Substitutions in a minibinder against a Methylobacterium PilZ domain-containing protein

The target is a PilZ domain-containing protein from Methylobacterium, and the sequence shown may be one domain of it.

Target sequence: MHEKRSSVRYAATGFALIKPEFGLHISCTVINRSDGGARLKVLSVLGVPDEFLLVVDAETKRARVAWRSPNELGVAFTLGGDTAADTIPQ

The site lies mainly on strands, which contribute Gly14 to Leu17, Lys19, Ile26 to Thr29, Lys41, Val55 and Val56. Target loops add His25, Leu43 and Asp57. The binder is a helical miniprotein of 68 residues.

Starting design: SRREFMREALRVMSEEAGVSERVMRRMLRALEEGRYEELKRLVRENWSRVLDEDQVQSVLDEIDRLAQ

Co-folded model of the target and the binder:
């Protein structure tokens, strides 16, 4: 019995892919993550766009870069379904 | 699928690590044929010089998950 008040962290591989809207996919490792974001390790941050899809296992999340260092990115997850009342009414 | 995810990962990381096309094709063939211990050996031998230990280990762990 492992239950406490918070659920366990995601069973992560830590391995993930960055999928930009345009261009090649980029490998990364999820160092840690929270409800709103993640810290990613990459071989190089050069060429990583400010927004992309992050694919981990079977989940895909939209992400926006909050900070960069030579080999790491801090990203904020954007809530793609947040305005999901939904679709695109405008 | 997990296998398609791993296939793409092998291509992406082999290109990032500067691995020759011949070695990358051997990795992809090992994945396709389910030779997971050979795949892990190829990853260790060819990516360790460029990718750091944490990145290599995360891929090795994912290969182990495919083998389950």
């Amino acid at each position: 019995m492992h239950e406490k008040r918070s659920s366990v962290r995601y069973a992560a591989t830590g391995f993930a892919l960055i999928k930009p809207e345009f261009g090649l996919h980029i490998s990364c490792t999820v160092i840690n993550r929270s409800d709103g974001g993640a810290r990613l390790k990459v071989l190089s941050v050069l060429g990583v766009p400010d927004e992309f899809l992050l694919v981990v296992d079977a989940e895909t999340k939209r992400a926006r870069v909050a900070w960069r260092s030579p080999n790491e990115l801090g990203v904020a997850f954007t809530l793609g379904g947040d305005t999901a009342a939904d679709t695109i009414p405008q | 699928s997990r296998r398609e995810f791993m296939r793409e990962a092998l291509r992406v990381m082999s290109e990032e690590a500067g691995v020759s096309e011949r070695v990358m094709r051997r990795m992809l063939r090992a994945l396709e044929e389910g030779r997971y211990e050979e795949l892990k050996r190829l990853v260790r031998e060819n990516w360790s010089r460029v990718l750091d230990e944490d990145q290599v280990q995360s891929v090795l762990d994912e290969i182990d998950r495919l083998a389950q």

All structures and binding effects described here are computed predictions, not experimental measurements. Each mutant is made from and compared with the working design, meaning the best design so far.

The mutant with methionine in place of Phe5 is predicted to lose affinity. Phe5, in the binder's first helix, rests against target Phe15, Ala16, Leu17 and Val55. With methionine, no reliable binding pose emerges, suggesting that this hydrophobic patch prefers a broad, rigid ring to a flexible chain.

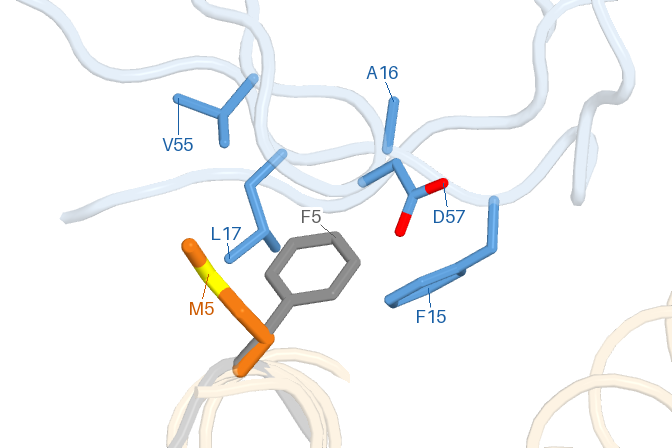
Methionine in place of Phe5, overlaid on the earlier pose near target Phe15, Leu17 and Val55, with the old side chain gray, the new one orange and target residues blue. Here and below, any dashes link polar atoms that lie close in one sampled model; a bond that most other predictions lack is treated as absent in the text.

With methionine in place of Glu16 and isoleucine in place of Leu51, predicted binding is judged worse. Glu16, in the first helix, hydrogen-bonds to the backbone and side chain of target Ser27, whereas the binder's loop residue Leu51 only grazes target Leu43. The mutant cannot be placed with confidence. Losing the hydrogen bonds is a plausible cause, although neither substitution is isolated.

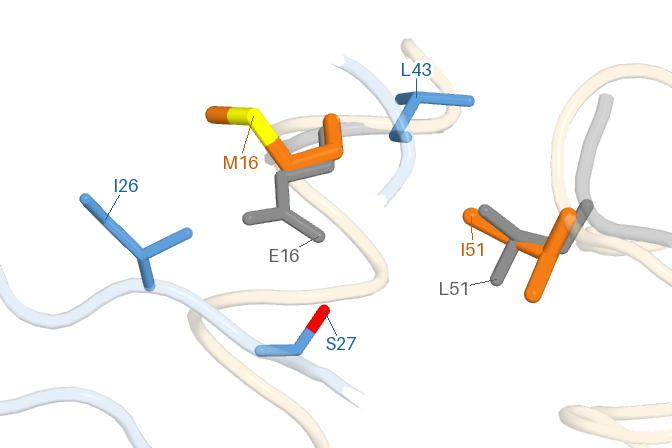
Methionine in place of Glu16 and isoleucine in place of Leu51, overlaid on the earlier pose near target Ile26, Ser27 and Leu43.

Introducing arginine in place of Glu8 and phenylalanine in place of Val50 is expected to lower binding. Glu8, in the first helix, lies against target Leu17 and hydrogen-bonds to target His25, while Val50, in the third, meets target Leu43. The pose becomes uncertain, and either the reversed charge or the added bulk could be responsible.

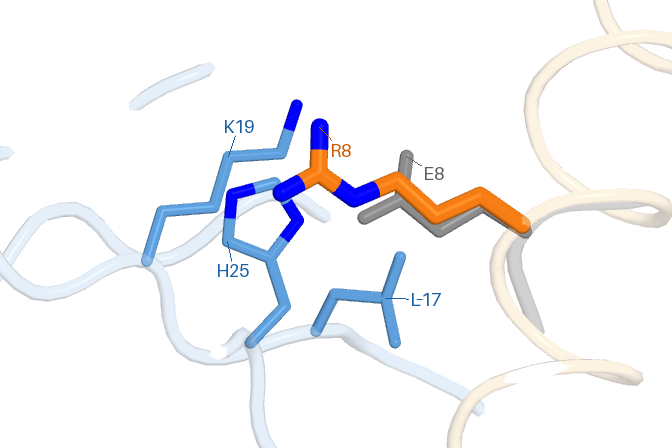
Arginine in place of Glu8, overlaid on the earlier pose near target Leu17, Lys19 and His25.

The mutant with serine in place of Phe5, leucine in place of Val12 and glutamate in place of Asp54 loses predicted affinity. Val12, in the first helix, fits among target Leu17, His25, Ile26 and Ser27, and Asp54, in the fourth, scarcely reaches target Lys41. No dependable complex is obtained. Serine may leave the hydrophobic patch uncovered, and leucine may crowd the space that valine fills.

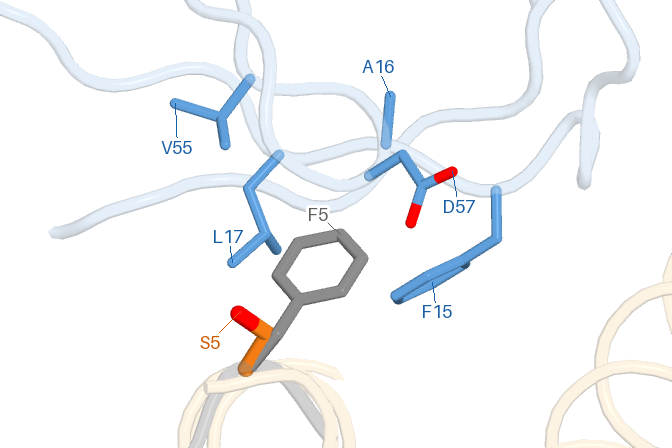
Serine in place of Phe5, overlaid on the earlier pose near target Phe15, Leu17 and Val55.

With glutamate in place of Phe5, lysine in place of Glu16 and asparagine in place of Asp52, computed binding is worse. These substitutions remove the aromatic ring, the carboxylate that bonds to target Ser27, and the loop charge that forms a salt bridge with target Lys41. The mutant has no trustworthy pose, and any of these losses could contribute.

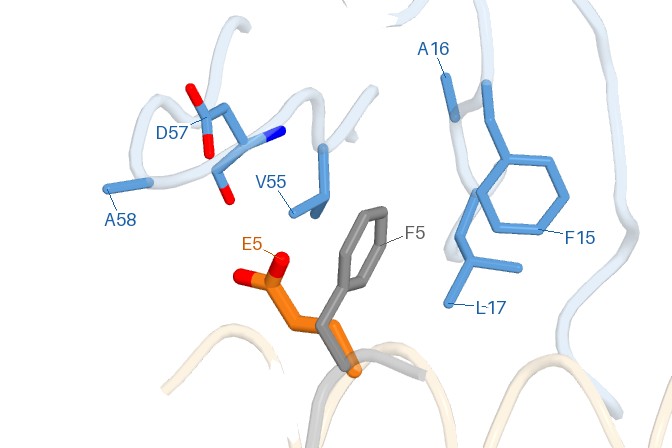
Glutamate in place of Phe5, overlaid on the earlier pose near target Phe15, Leu17, Val55 and Asp57.

Introducing lysine in place of Asp52 is predicted to lower binding. The salt bridge to target Lys41 is no longer possible, and the binder's placement becomes doubtful. In the original arrangement two positive charges would face each other, so this loop position appears to prefer an acid.

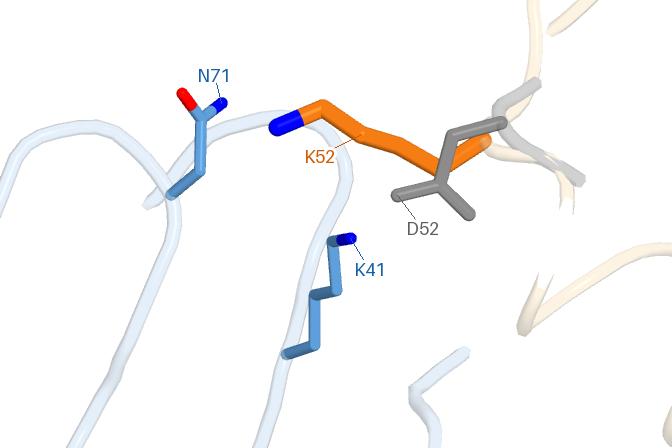
Lysine in place of Asp52, overlaid on the earlier pose near target Lys41 and Asn71.

The mutant with glutamate in place of Ala9 and leucine in place of Glu62 is expected to lose affinity. Ala9, in the first helix, sits against target Phe15, and Glu62, in the fourth, lies near the like charge of target Asp57. The new pose is unreliable, but burying a carboxylate against the ring may cost more than relieving the repulsion returns.

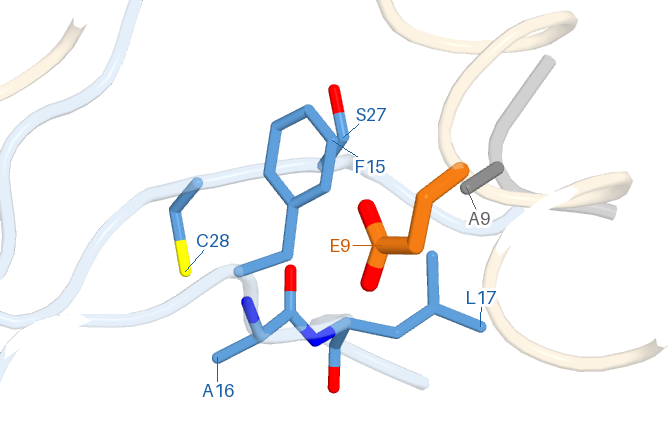
Glutamate in place of Ala9, near target Phe15, Leu17 and Ser27.

With asparagine in place of Ser58, modelled binding is judged worse. Ser58, in the fourth helix, only brushes target Gly14, Phe15 and Thr29. The mutant lacks a well-defined pose, which such light contacts do not explain.

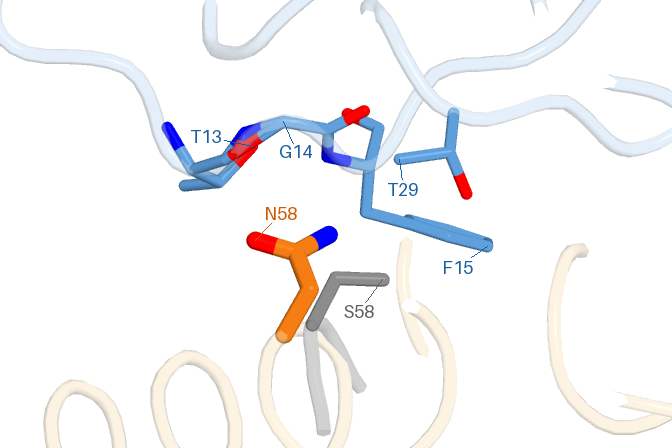
Asparagine in place of Ser58, overlaid on the earlier pose near target Gly14, Phe15 and Thr29.

Introducing glutamine in place of Phe5 and threonine in place of Ala9 lowers predicted binding. Both original side chains lie against target Phe15, and both replacements bring polar groups that probably suit its ring poorly. No convincing pose is found, and the starting sequence remains the working design.

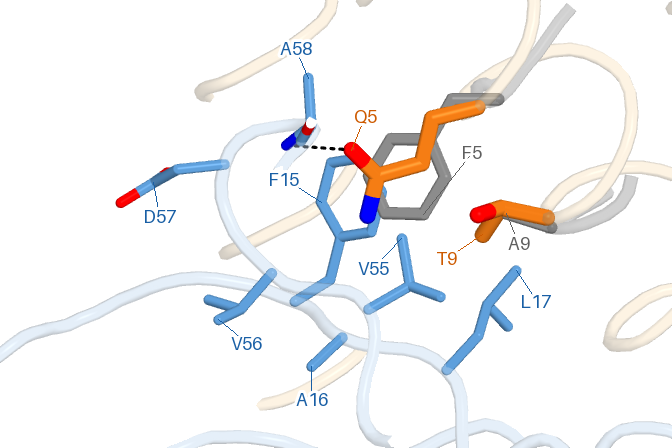
Glutamine in place of Phe5 and threonine in place of Ala9, near target Phe15, Leu17 and Val55.

The mutant with phenylalanine in place of both Met13 and Glu62 gains greatly in predicted affinity. Phe13, in the first helix, keeps methionine's contacts with target Phe15 and Ser27 and extends to target Leu17. Phe62 lies against target Phe15 and Asp57, with the like-charge pairing gone. Elsewhere, binder Glu8 gains a salt bridge to target Lys19, and binder Glu16 and Gln55 settle against target Ser27 and Thr29, respectively. Fuller aromatic packing and reduced repulsion may both help, though their shares cannot be separated. Both substitutions are carried forward.

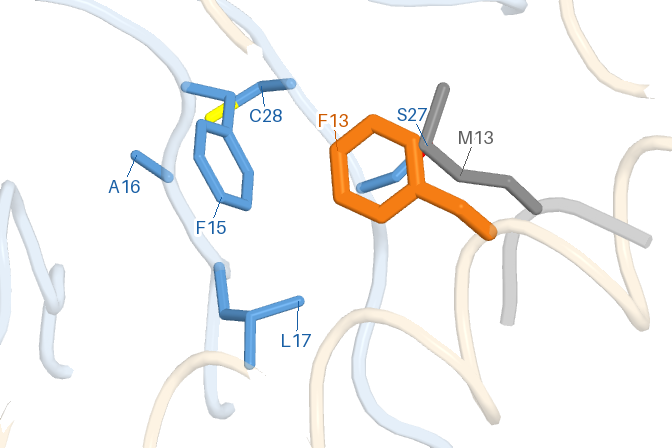
Phenylalanine in place of Met13, near target Phe15, Leu17 and Ser27.

With glutamine in place of Phe5, serine in place of Gln55 and leucine in place of Val59, computed binding is far worse. In the working design's fourth helix, Gln55 hydrogen-bonds to target Thr29 and leans on target Lys41, while Val59 meets target Phe15. The mutant cannot be positioned reliably. Removal of binder Phe5 fits the earlier losses, but the shorter serine or larger leucine may also matter.

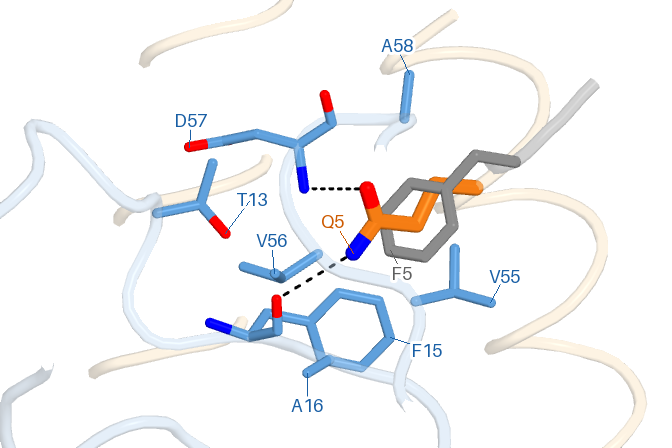
Glutamine in place of Phe5, near target Phe15, Val55 and Asp57.

Introducing leucine in place of Glu8, glutamine in place of Val50 and threonine in place of Ser58 is expected to lower binding. Leu8 touches target Leu17 and His25 but gives up the hydrogen bond to that histidine and the salt bridge to target Lys19. Like their predecessors, Gln50 skims target Leu43 and Thr58 rests on target Gly14. The lost polar pairings are a likely cause, although contacts also shift around binder Phe5, Met6 and Gln55.

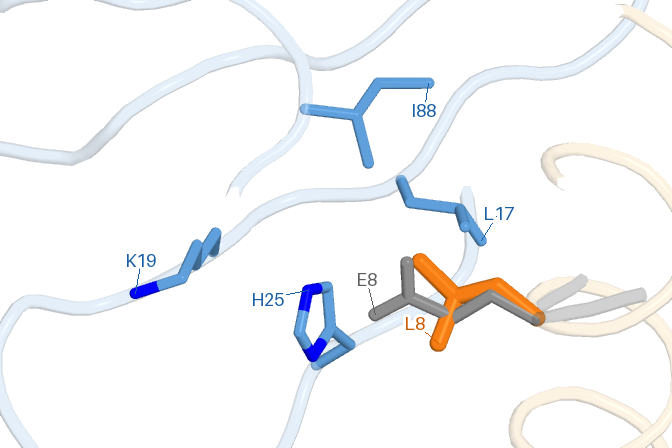
Leucine in place of Glu8, near target Leu17, Lys19 and His25.

The mutant with tyrosine in place of Leu51 is predicted to gain affinity. In the working design this loop leucine has no consistent contact with the target. Tyrosine lies against target Ser27 and Leu43 and hydrogen-bonds to the serine, so a long ring with a polar tip seems to suit this mixed surface. Tyr51 joins the working design.

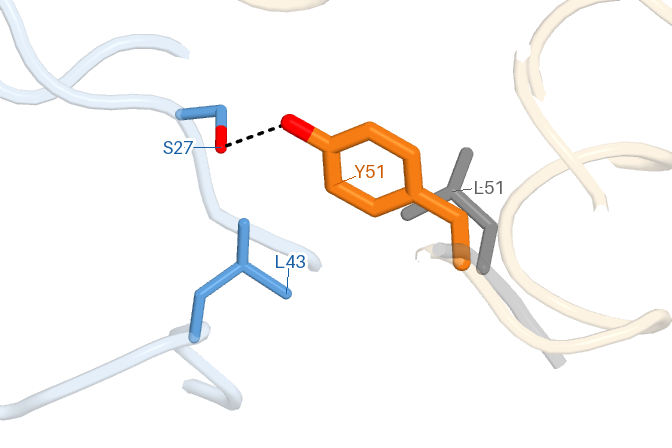
Tyrosine in place of Leu51, near target Ser27 and Leu43.

With proline in place of Arg2, alanine in place of Glu15 and asparagine in place of Ser58, predicted binding is judged better. In the first helix, Arg2, which began with a salt bridge to target Asp57, by now only grazes it, as does proline. Binder position 15 makes no lasting contact either way. Asn58 trades serine's packing against target Gly14 for glancing contact with target Gly14, Phe15 and Thr29. These contacts do not explain the gain, and Asn58 alone is unfavorable in the starting design. All three substitutions are carried forward.

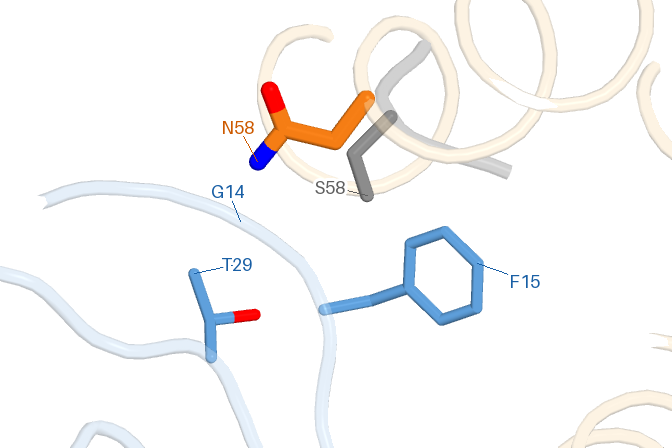
Asparagine in place of Ser58, near target Gly14, Phe15 and Thr29.

Introducing methionine in place of Phe5, asparagine in place of Tyr51 and tryptophan in place of Gln68 sharply lowers predicted binding. In the working design, Phe5 covers target Phe15, Leu17 and Val55 to Asp57, and Tyr51 engages target Ser27 and Leu43. The binder's terminal Gln68 has no stable partner on the target. The mutant's pose is unresolved, plausibly because both interface rings are lost.

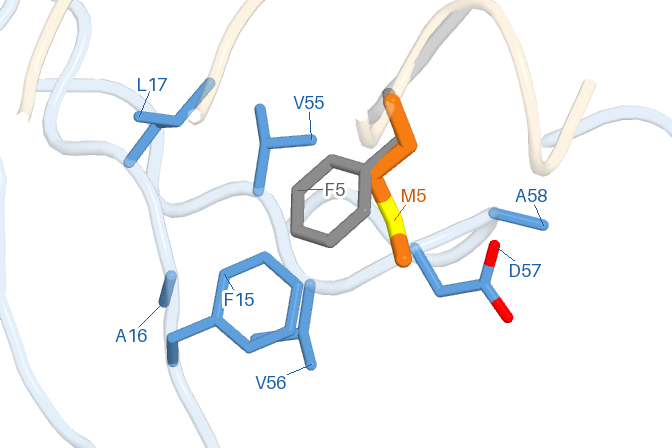
Methionine in place of Phe5, overlaid on the earlier pose near target Phe15, Leu17 and Val55 to Asp57.

The mutant with tyrosine in place of Phe62 keeps about the same predicted affinity. The ring still rests on target Phe15 and Asp57, and its hydroxyl adds a hydrogen bond to the aspartate. That bond may only repay the cost of displacing water. Phe62 is retained.

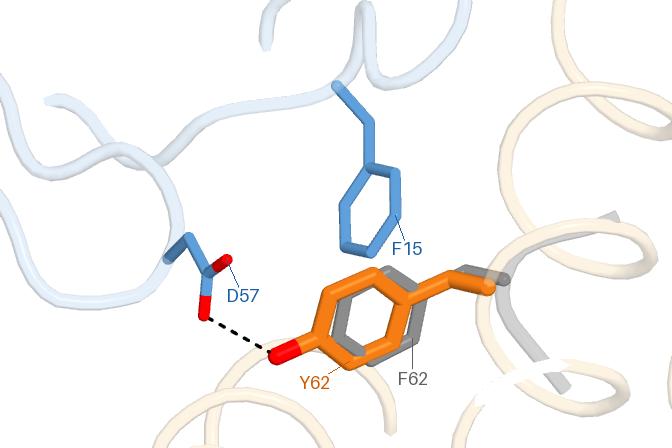
Tyrosine in place of Phe62, near target Phe15 and Asp57.

The best design overall carries Pro2, Phe13, Ala15, Tyr51, Asn58 and Phe62. Its interface is modelled with confidence, and it is predicted to bind far better than the starting design.

Final design: SPREFMREALRVFSAEAGVSERVMRRMLRALEEGRYEELKRLVRENWSRVYDEDQVQNVLDFIDRLAQ

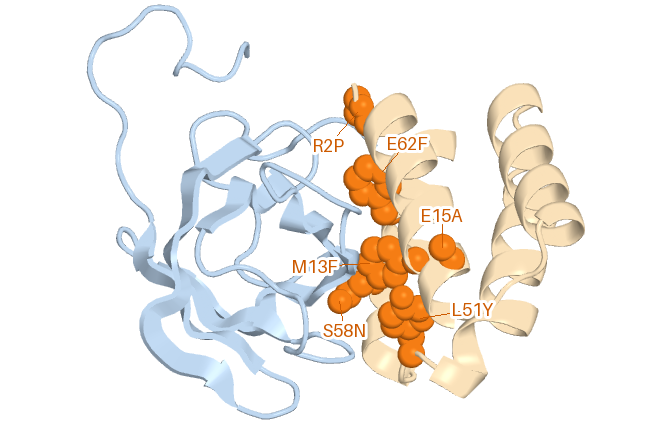
The final complex, with the target pale blue, the binder pale orange and side chains that differ from the start shown as orange spheres.

The predictions favor a binder that covers target Phe15 and Leu17 with nonpolar side chains: phenylalanine at binder positions 5 and 13, phenylalanine or tyrosine at 62, and compact Ala9, Val12 and Val59 alongside. Around this core they favor matched polar groups. Binder Glu8 pairs with target Lys19 and His25, binder Glu16 and Tyr51 with target Ser27, binder Gln55 with target Thr29, and binder Asp52 with target Lys41. Binder Val50 and Tyr51 also cover target Leu43.

The predictions argue against giving up the ring at binder position 5 or placing a positive charge at 52. Less firmly, because the evidence comes from combined substitutions, they also disfavor polar side chains at position 9 and removal of the glutamates at 8 and 16.